Target: S-adenosyl-l-methionine hydroxide adenosyltransferase C-terminal domain-containing protein, from Bacteria.

Target sequence: MHWSSVREAHGAVAGTVLHVDRFGNLVTSIRAEAFESFGAVSVRLAGRALPFVGTYGDLTPGQAGALVGGSGRLEIAVREGSAAARLRARRGTPVVVSRSSPVRRVRRRP

Starting binder, a nanobody (VHH) numbered sequentially from its first residue: QVQLQESGGGLVQAGGSLRLSCAASGSVTNIIEMGWYRQAPGKQREFVAMSVGSDRYYAGSVKGRFTISRDNAKNTVYLQMNSLEPEDTAVYYCKVYDSNVDYWGQGTQVTVSA

Predicted structure:
């Protein structure tokens, strides 16, 4: 019963890949406003975790990551590569943004 | 800690159906994703279906044939697999993403004979 109420109210937003641009980047349905209040975020593509970065230049060559593109939407890119090919993703692939928990140092206090 | 128990696999002829079940137990706190993945011999594990809240997502290869569903009272997620094809033969894994941790089931074999 407890987890029967798990929903977006738990700090997660779900969407899909809308299209692949001419560079192989995945443009998603998730607008930046939808997770603007989350602080640190965790981005997952079909359950695969990706780093969230400020700009394309923050990625190293070959690295996959998520960022807010010029359209104001979450995008997934591979620096010097195709995200669609590298991550085997296409229109309809699910994308989830959730609040990242930074409390690893937390004392595990009940 | 979340424990997952899968069941419902087996051998079926092409065109047949199977229903997989995955029961979650233990310290469930903030489930974000519940889903199914599969791995055929010699292939990489691939996404099959995912539930996030009330939203449901499917890989293109199974859309229209497979349905993911939940029974919240039993903490159980299901995968109804219809119109099975030999290419669906794989070990199917349940996965739950709870509080930034992935929990995986042990896998259940599905074999579809021609």
């Amino acid at each position: 019963m407890h987890w029967s109420s798990v929903r977006e109210a738990h700090g997660a937003v779900a969407g899909t890949v809308l299209h692949v641009d001419r560079f192989g980047n995945l443009v998603t349905s998730i607008r930046a406003e939808a997770f603007e209040s989350f602080g640190a975020v965790s981005v997952r593509l079909a359950g695969r975790a990706l780093p969230f970065v400020g700009t394309y230049g923050d990625l190293t060559p070959g690295q996959a990551g998520a960022l807010v593109g010029g359209s104001g939407r979450l995008e997934i890119a591979v620096r010097e590569g195709s995200a669609a090919a590298r991550l085997r993703a296409r229109r309809g692939t699910p994308v989830v943004v959730s609040r990242s928990s930074p409390v690893r140092r937390v004392r595990r206090r009940p | 800690q979340v424990q997952l128990q899968e069941s419902g696999g087996g051998l079926v002829q092409a065109g047949g159906s199977l229903r997989l079940s995955c029961a979650a137990s233990g310290s469930v706190t903030n489930i974000i994703e519940m889903g199914w993945y599969r791995q055929a011999p010699g292939k990489q594990r691939e996404f099959v279906a995912m539930s996030v809240g009330s939203d449901r997502y499917y890989a293109g290869s199974v859309k229209g044939r497979f349905t993911i569903s939940r029974d919240n009272a039993k903490n159980t997620v299901y995968l109804q697999m219809n119109s099975l094809e030999p290419e669906d033969t794989a070990v199917y894994y349940c996965k739950v993403y709870d509080s930034n941790v992935d929990y995986w089931g042990q896998g259940t074999q599905v074999t579809v004979s021609a």

The structures and binding outcomes on this page are all computed; none has been measured.

## Round 1: E33A + Y57F + K95N + N100G

Four mutations go into the starting design, which is the first parent sequence. Glu33 in CDR1 forms a salt bridge with target Arg44 and also packs against target Val96. Tyr57 in CDR2 packs on target Thr16 and Pro94. In CDR3, Lys95 sits near target Arg44, positive beside positive, while its side chain hydrogen-bonds to the backbone of target Gly47. Asn100, also in CDR3, only grazes target Ser42, Arg99, Ser100 and Ser101.

The binder bearing E33A + Y57F + K95N + N100G is predicted to underperform the parent sequence by a wide margin. The model finds no dependable pose, so there are no new contacts to read. Losing the negative charge opposite Arg44 is a plausible cost, but the four mutations can't be separated. None is carried forward.

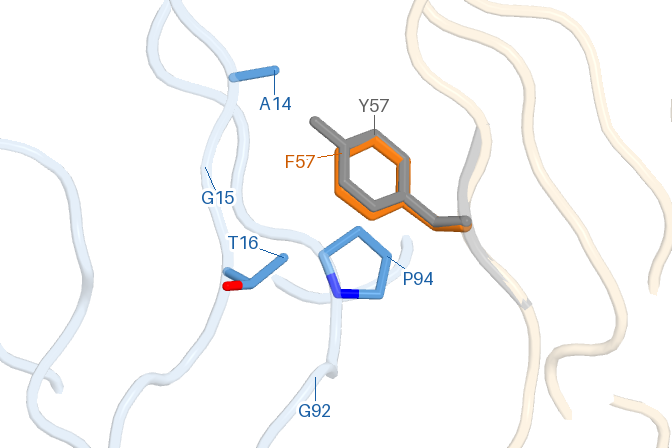
Y57F laid onto the parent's pose, near target Thr16 and Pro94, with the old side chain in gray, the new one in orange and the target's residues in blue. These views use one predicted model apiece and draw its polar contacts as dashes; the text counts only contacts that most of the models share.

## Round 2: N30S + M50I + Y97F + N100G

Asn30 in CDR1 brushes target His10. Met50 in CDR2 packs on target Ala46 and Pro94, and Tyr97 in CDR3 packs on target Arg44. Asn100 has the same glancing contacts as before.

The binder with N30S + M50I + Y97F + N100G should bind the target far less avidly than the parent sequence. Again the model can't place the variant with confidence. Y97F keeps the aromatic ring and M50I keeps a nonpolar side chain, so nothing here points to a single cause. The parent sequence stays the same.

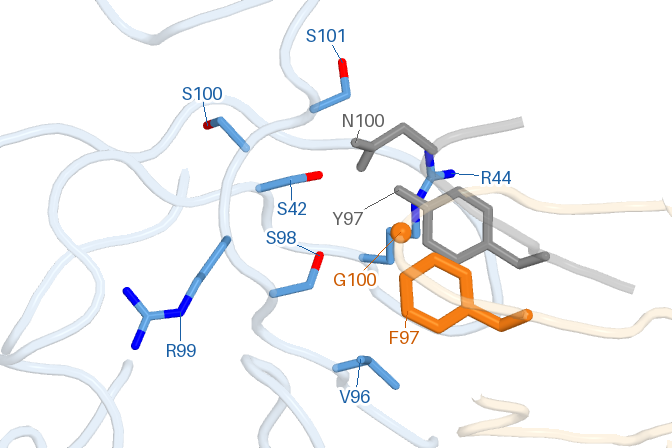
Y97F and N100G in CDR3, beside target Arg44, Arg99 and Ser100.

## Round 3: Y97D

This round changes one residue, Tyr97 in CDR3, whose side chain packs on target Arg44.

Note re Y97D: greatly weakens predicted affinity for the target. No reliable pose comes out of the model. Aspartate could in principle attract Arg44 by charge, but it is small and has no aromatic ring. The likely reading is that charge alone doesn't make up for the lost packing. Tyr97 stays.

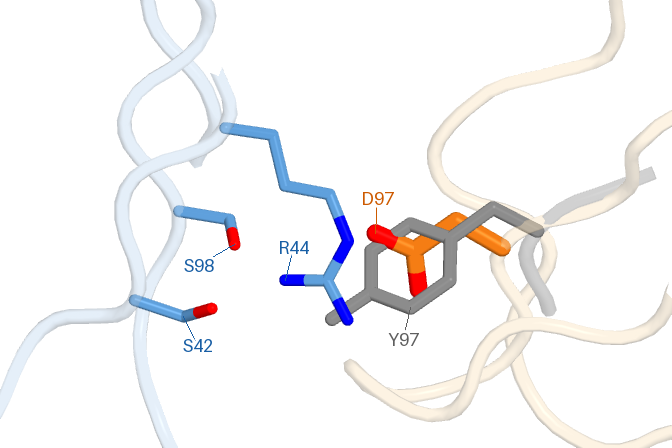
Y97D, facing target Ser42, Arg44 and Ser98.

## Round 4: I31A + D55E + Y57F + D102E

Ile31 in CDR1 packs on target Trp3. Asp55 in CDR2 just reaches target Ala14, and Tyr57 packs on target Thr16 and Pro94. Asp102 in CDR3 forms a salt bridge with target Arg44.

For the I31A + D55E + Y57F + D102E variant, the interface with the target is modelled as binding far worse. Ala31 and Glu55 make no lasting contact with the target. Phe57 keeps its predecessor's partners and adds target Ala14, while Glu102 keeps the salt bridge and also packs on Arg44. Alanine is probably too small to replace isoleucine's packing on Trp3, though the grouping leaves that unproven. All four mutations are dropped.

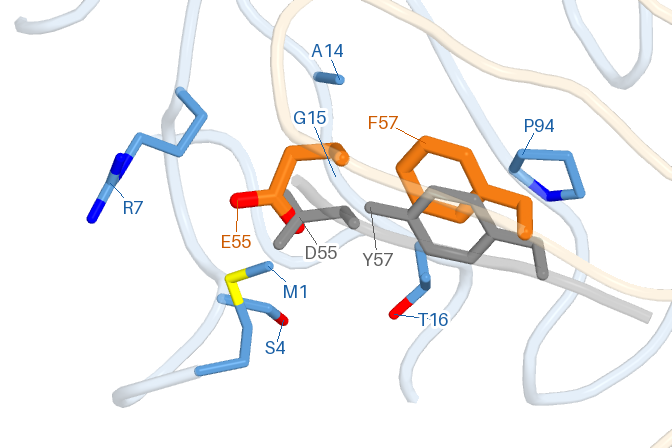
Y57F and D55E in CDR2, near target Ala14, Thr16 and Pro94.

## Round 5: I31Y + D55F + Y57F + K95R

The four positions start from the contacts already described: Ile31 on target Trp3, Asp55 at the edge of target Ala14, Tyr57 on target Thr16 and Pro94, and Lys95 close to target Arg44 with its hydrogen bond to the Gly47 backbone.

The binder bearing I31Y + D55F + Y57F + K95R is predicted to perform about like the parent sequence. The pose shifts. Tyr31 leaves Trp3 and merely skims target His10, while Phe55 packs on target Val6 and Phe57 on target Ala14, Thr16 and Pro94. Arg95 packs on Gly47 without the hydrogen bond and still sits near Arg44. Tyr97 gains a hydrogen bond to Arg44, but Asp102 loses its salt bridge there. Gains and losses plausibly cancel. The parent sequence is kept.

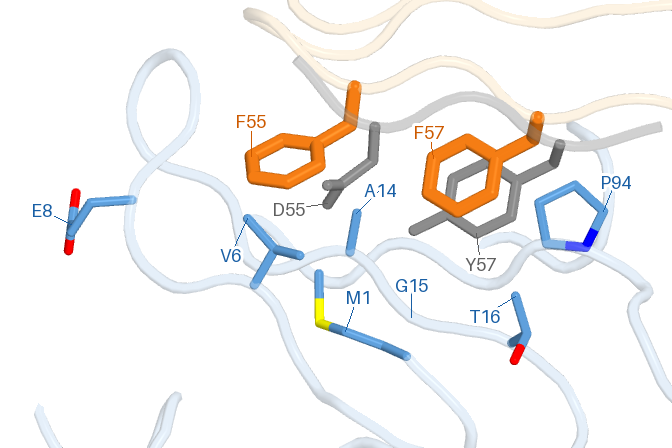
Y57F and D55F in CDR2, near target Val6, Ala14, Thr16 and Pro94.

## Round 6: G53F

Gly53 sits in CDR2 and has no lasting contact with the target.

The binder with G53F should bind the target about as avidly as the parent sequence. Phe53 now packs on target His10 and Ala12, and the pose shifts to accommodate it. The added aromatic packing may be paid for by that shift, since it brings no predicted net gain. Gly53 remains in the parent sequence.

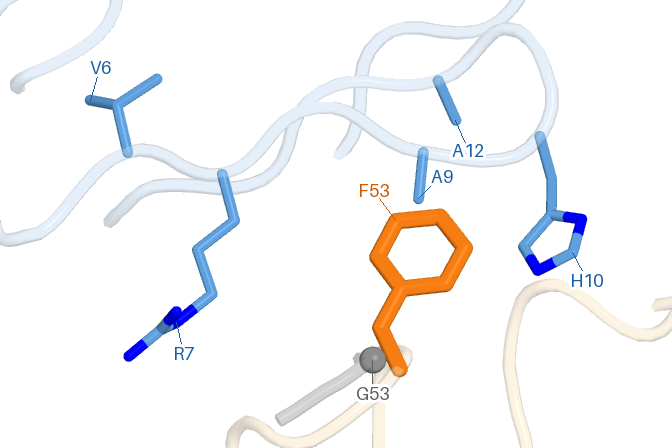
G53F, beside target His10 and Ala12.

## Round 7: E33Y + M50V + D55Y + Y97E

Glu33 holds its salt bridge with target Arg44 and packs on target Val96. Met50 packs on target Ala46 and Pro94, Asp55 lightly touches target Ala14, and Tyr97 packs on target Arg44.

Note re E33Y + M50V + D55Y + Y97E: greatly weakens predicted affinity for the target. The model offers no pose worth interpreting. Tyrosine at 33 is neutral and can't keep the salt bridge, while glutamate at 97 gives up the aromatic ring. Either could contribute, but the round doesn't isolate them. Nothing is carried forward.

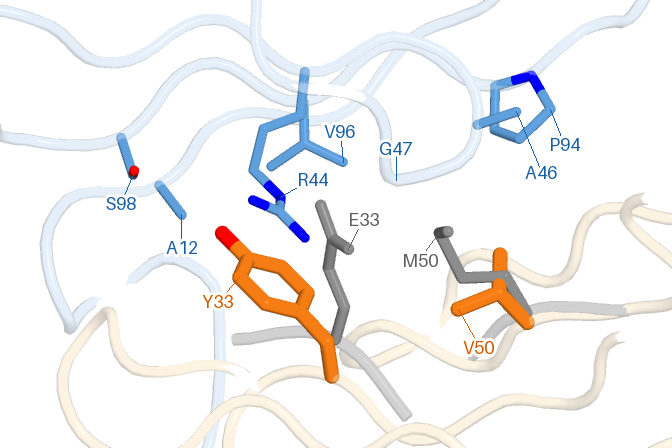
E33Y and M50V laid onto the parent's pose, near target Arg44, Ala46, Pro94 and Val96.

## Round 8: I31W + M34V + M50V + K95Q

Ile31 and Met34, both in CDR1, pack on target Trp3. Met50 packs on target Ala46 and Pro94. Lys95 lies close to target Arg44 and hydrogen-bonds to the backbone of target Gly47.

For the I31W + M34V + M50V + K95Q variant, the interface with the target is modelled as binding far worse. Its placement is too uncertain to assign contacts. Valine is shorter than methionine, so reach may be lost at both 34 and 50, but that is only an inference from size. The parent sequence is unchanged.

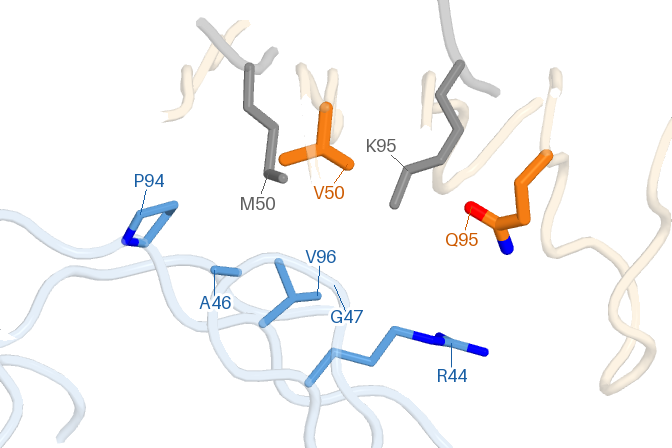
M50V and K95Q, near target Arg44, Ala46, Gly47 and Pro94.

## Round 9: I32L + Y57L + Y97H + D102E

Ile32 in CDR1 lightly touches target Ala12, Val96 and Ser98. Tyr57 packs on target Thr16 and Pro94, Tyr97 packs on target Arg44, and Asp102 forms a salt bridge with Arg44.

The binder bearing I32L + Y57L + Y97H + D102E is predicted to underperform the parent sequence by a wide margin. There is no trustworthy pose. D102E preserves the negative charge, whereas Y57L removes an aromatic ring and Y97H swaps one for a smaller, more polar ring. Weaker packing at those two sites is a reasonable suspicion, no more. All four mutations are left behind.

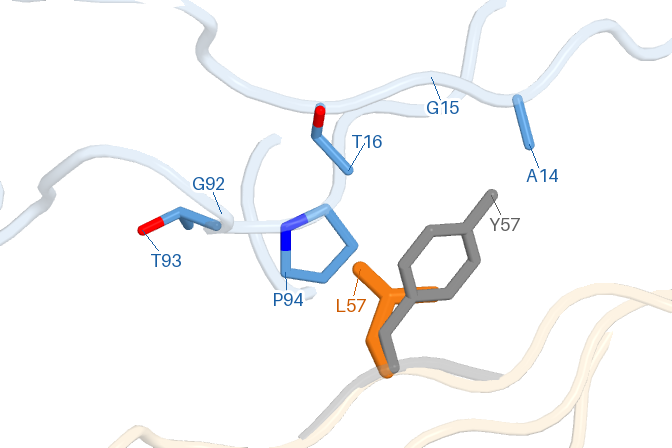
Y57L laid onto the parent's pose, near target Thr16, Thr93 and Pro94.

## Round 10: I31R + M34A + Y57R + Y97F

Ile31 and Met34 pack on target Trp3, Tyr57 on target Thr16 and Pro94, and Tyr97 on target Arg44.

The binder with I31R + M34A + Y57R + Y97F should bind the target far less avidly than the parent sequence. Once more the model fails to settle on a pose. Two arginines bring positive charge to places that had been making largely nonpolar contacts, and alanine shrinks a third. That probably suits these surfaces poorly, although the individual effects are unknown. The parent sequence stands.

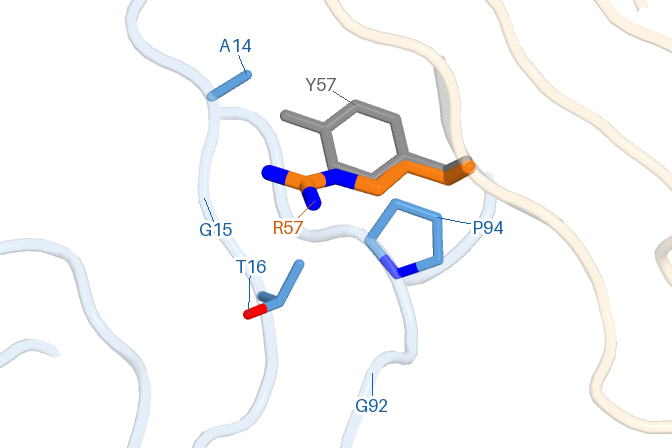
Y57R laid onto the parent's pose, near target Ala14, Thr16 and Pro94.

## Round 11: K95R

Lys95 in CDR3 is tested alone. Its side chain hydrogen-bonds to the backbone of target Gly47 and sits near the like charge of target Arg44.

Note re K95R: greatly weakens predicted affinity for the target. Arg95 packs on Gly47 but loses the hydrogen bond, and it remains close to Arg44. The pose shifts: Tyr97 gains a hydrogen bond to Arg44, while Met50 no longer packs on target Ala46. Both side chains are positive, so charge doesn't separate them, and the contact changes look modest beside so large a predicted drop. The same mutation was tolerated within round 5, so its effect seems to depend on its surroundings. Lys95 stays for now.

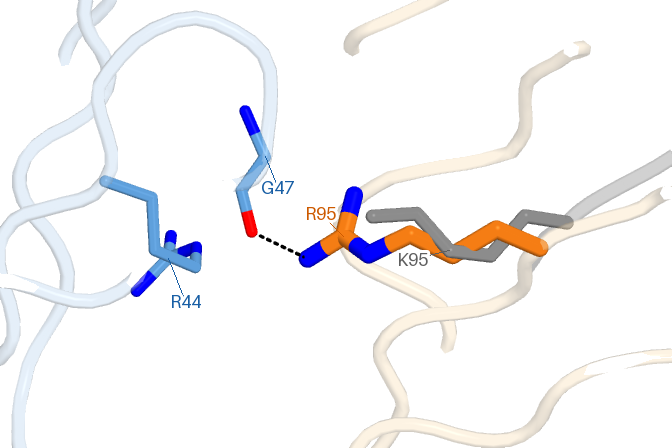
K95R, beside target Arg44 and Gly47.

## Round 12: D55T

Asp55 in CDR2 has only a marginal contact with target Ala14.

For the D55T variant, the interface with the target is modelled as binding worse. Thr55 packs on Ala14 more firmly than aspartate did, and the shifted pose lets the Tyr57 side chain hydrogen-bond to the backbone of target Gly15. Against that, Glu33 stops packing on target Val96. That loss may matter, but the contacts alone don't account for the result. Asp55 is retained.

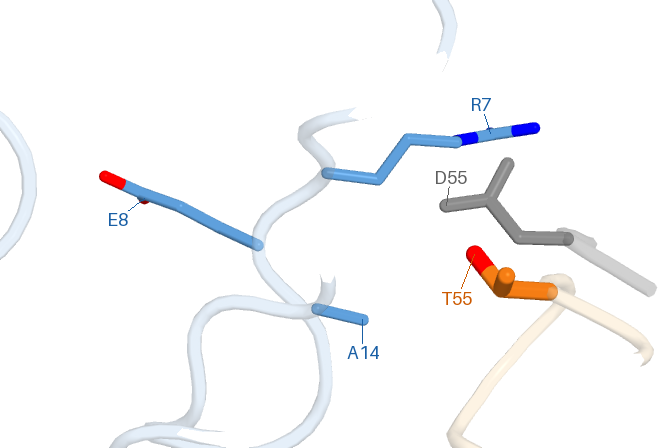
D55T, near target Arg7, Glu8 and Ala14.

## Round 13: E33R

Glu33 in CDR1 packs on target Arg44 and Val96 and forms a salt bridge with Arg44.

The binder bearing E33R is predicted to underperform the parent sequence by a wide margin. No confident placement is found. The mutation reverses the charge, so an attraction to Arg44 probably becomes a repulsion. Glu33 stays.

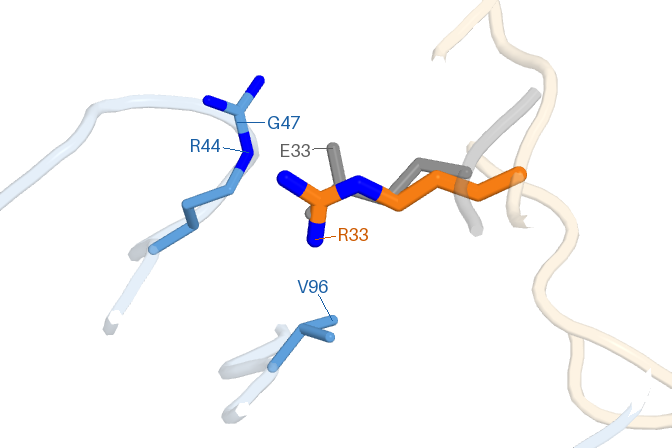
E33R laid onto the parent's pose, near target Arg44, Gly47 and Val96.

## Round 14: N30Y + I31G + V52I + Y97S

Asn30 brushes target His10 and Ile31 packs on target Trp3. Val52 in CDR2 packs on target Ala14, and Tyr97 packs on target Arg44.

The binder with N30Y + I31G + V52I + Y97S should bind the target far less avidly than the parent sequence. The model doesn't yield a usable pose. Glycine at 31 and serine at 97 strip away two sizeable side chains, which would be expected to cost packing, though the other two mutations may also play a part. None is kept.

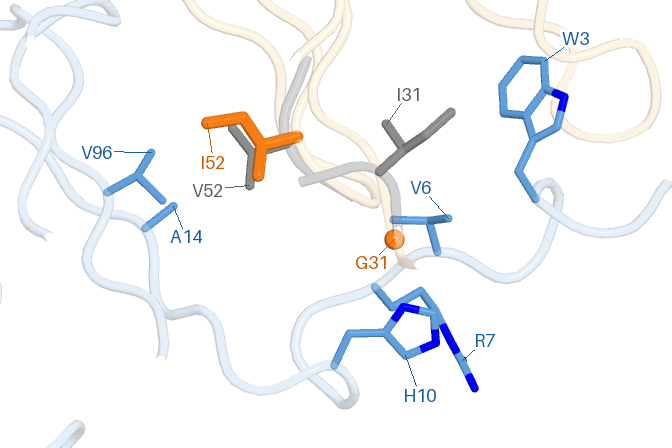
V52I and I31G laid onto the parent's pose, near target Trp3, Val6, Ala14 and Val96.

## Round 15: M34L + G53I + K95R + N100H

Met34 packs on target Trp3, and Gly53 has no steady target contact. Lys95 hydrogen-bonds to the backbone of target Gly47 near Arg44, and Asn100 grazes target Ser42, Arg99, Ser100 and Ser101.

Note re M34L + G53I + K95R + N100H: improves predicted affinity for the target. Leu34 keeps the packing on Trp3, and Ile53 packs on target Glu8 and Ala9. His100 packs on Ser100, and its side chain hydrogen-bonds to the Arg99 backbone. Arg95 stays near Arg44 without the old hydrogen bond. Elsewhere, Ala24 packs on Trp3, Val28 packs on target Val6, and the Asn30 side chain hydrogen-bonds to the Ala9 backbone. Glu33 loses its packing and salt bridge with Arg44. The extra contacts probably outweigh that loss, but no single mutation can take the credit. All four are carried forward into a new parent sequence.

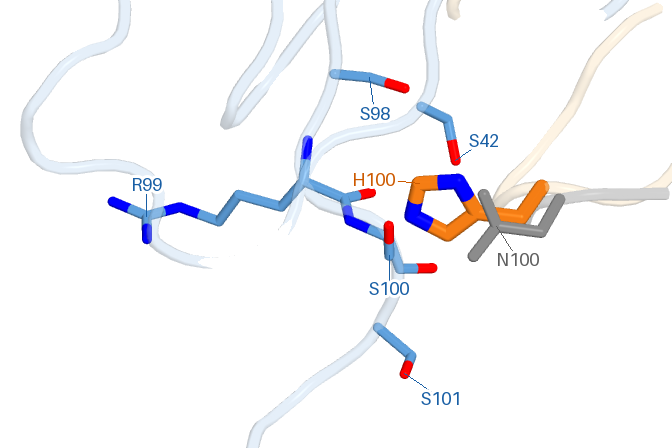
N100H, beside target Arg99 and Ser100.

## Round 16: N30H

In the new parent sequence, Asn30 is well engaged: it packs on target Arg7 and His10, and its side chain hydrogen-bonds to the backbone of target Ala9 and His10.

For the N30H variant, the interface with the target is modelled as binding far worse. His30 only skims Ala9. Ile31 loses a backbone-to-backbone hydrogen bond with Arg7, and Ile53 no longer packs on target Glu8; Val52 gains packing on target Val96. Histidine is bulkier than asparagine and probably doesn't fit the same polar contacts. Asn30 stays.

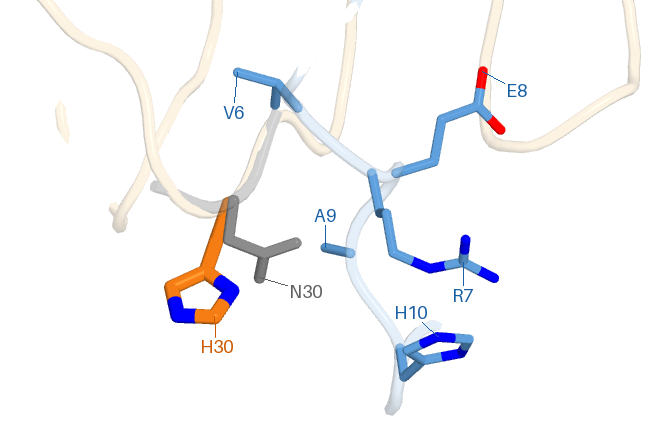
N30H, near target Arg7, Ala9 and His10.

## Round 17: L34M + M50I + I53G + R95N

L34M and I53G restore the starting residues. Leu34 packs on target Trp3, Met50 on target Ala46 and Pro94, and Ile53 on target Glu8 and Ala9. Arg95 sits near target Arg44.

The binder bearing L34M + M50I + I53G + R95N is predicted to underperform the parent sequence by a wide margin. Met34 has no steady contact, Ile50 keeps Ala46 but loses Pro94, Gly53 merely grazes Ala9, and Asn95 hardly meets Arg44. Asn30 loses its packing on target Arg7 and its hydrogen bonds to the Ala9 and His10 backbone. Ile32 packs on target Ser98, and Glu33 regains its packing and salt bridge with Arg44. That recovered charge pair evidently doesn't offset the rest in the model, perhaps because so much nonpolar contact is gone. The parent sequence is kept.

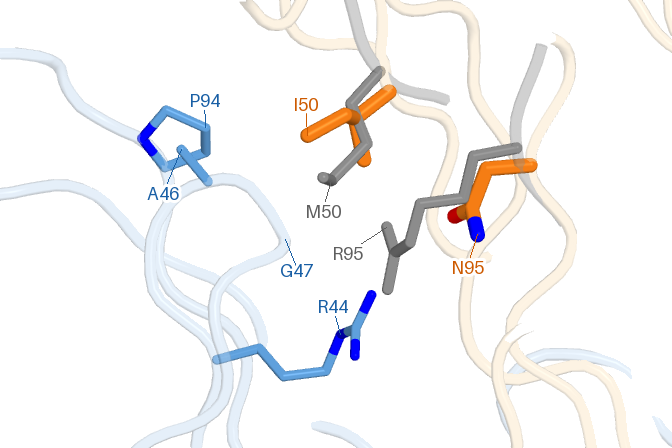
M50I and R95N, near target Arg44, Ala46, Gly47 and Pro94.

## Round 18: I53P

Ile53 in CDR2 packs on target Glu8 and Ala9.

The binder with I53P should bind the target far less avidly than the parent sequence. The modelled placement can't be trusted. Proline is nonpolar too, but its ring restricts the backbone, so a disturbed loop is a likely explanation. Ile53 stays.

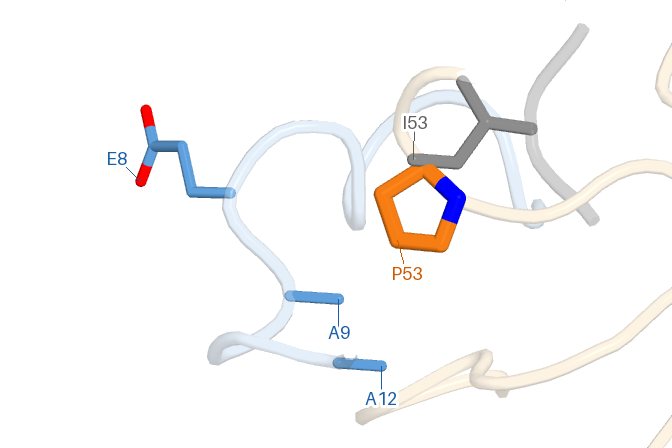
I53P, near target Glu8, Ala9 and Ala12.

## Round 19: H100L

His100 in CDR3 packs on target Ser100, and its side chain hydrogen-bonds to the backbone of target Arg99.

Note re H100L: improves predicted affinity for the target. Leu100 still packs on Ser100 but gives up the hydrogen bond. Leucine is nonpolar and may be easier to bury than histidine, yet the listed contacts don't explain the gain by themselves. H100L is carried forward.

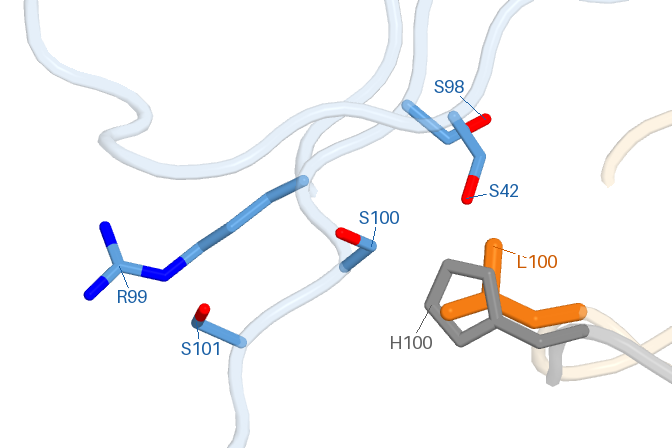
H100L, beside target Arg99 and Ser100.

## The resulting design

The best design is the one from round 19. It differs from the start by M34L, G53I, K95R and N100L, and it is predicted to bind far better than the start.

Final sequence: QVQLQESGGGLVQAGGSLRLSCAASGSVTNIIELGWYRQAPGKQREFVAMSVISDRYYAGSVKGRFTISRDNAKNTVYLQMNSLEPEDTAVYYCRVYDSLVDYWGQGTQVTVSA

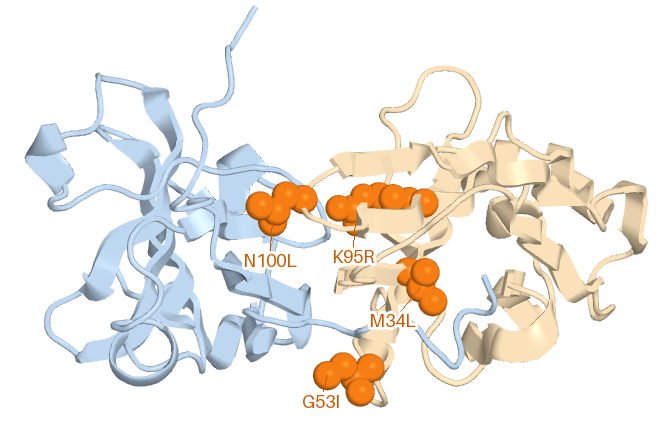
The whole final complex, with the target in pale blue, the binder in pale orange and the side chains that differ from the start as orange spheres.

## What this target wants from a binder

The predictions favor a nonpolar CDR1 surface against the target's Trp3 and Val6. Ile31 and Leu34 supply it in the final design. Replacements at 31 never helped, though all came in groups, and tyrosine there was tolerated in one of them. Asn30 is worth keeping for its side-chain hydrogen bonds to the backbone of target Ala9 and His10; histidine alone was predicted to be costly.

In CDR2, position 53 favors isoleucine, which packs on target Glu8 and Ala9. Phenylalanine was neutral in the starting design, and proline is best avoided. Met50 and Tyr57 cover target Pro94, together with Ala46 and Thr16 respectively. Their replacements brought no predicted gain, but none was tested alone. Asp55 touches little, yet threonine there was predicted to be worse.

Around target Arg44, the predictions favor an aromatic Tyr97 and an acidic Asp102. Aspartate at 97 failed alone, so a negative charge isn't a substitute for the ring. Glu33 should not become positive, although its salt bridge with Arg44 is absent from the final design, where it packs on target Val96 instead. Position 95 depends on context: arginine was costly alone in the starting design but belongs to the best one. At position 100, leucine is favored over histidine, for reasons the contacts leave open.

The framework contributes as well. Tyr37 hydrogen-bonds to the backbone of target Ala46, Phe47 packs on Ala46 and Pro94, Arg70 forms a salt bridge with target Glu8, and Asn72 and Asn75 engage target Trp3. None of these was varied, so keeping them is a cautious choice rather than a tested lesson.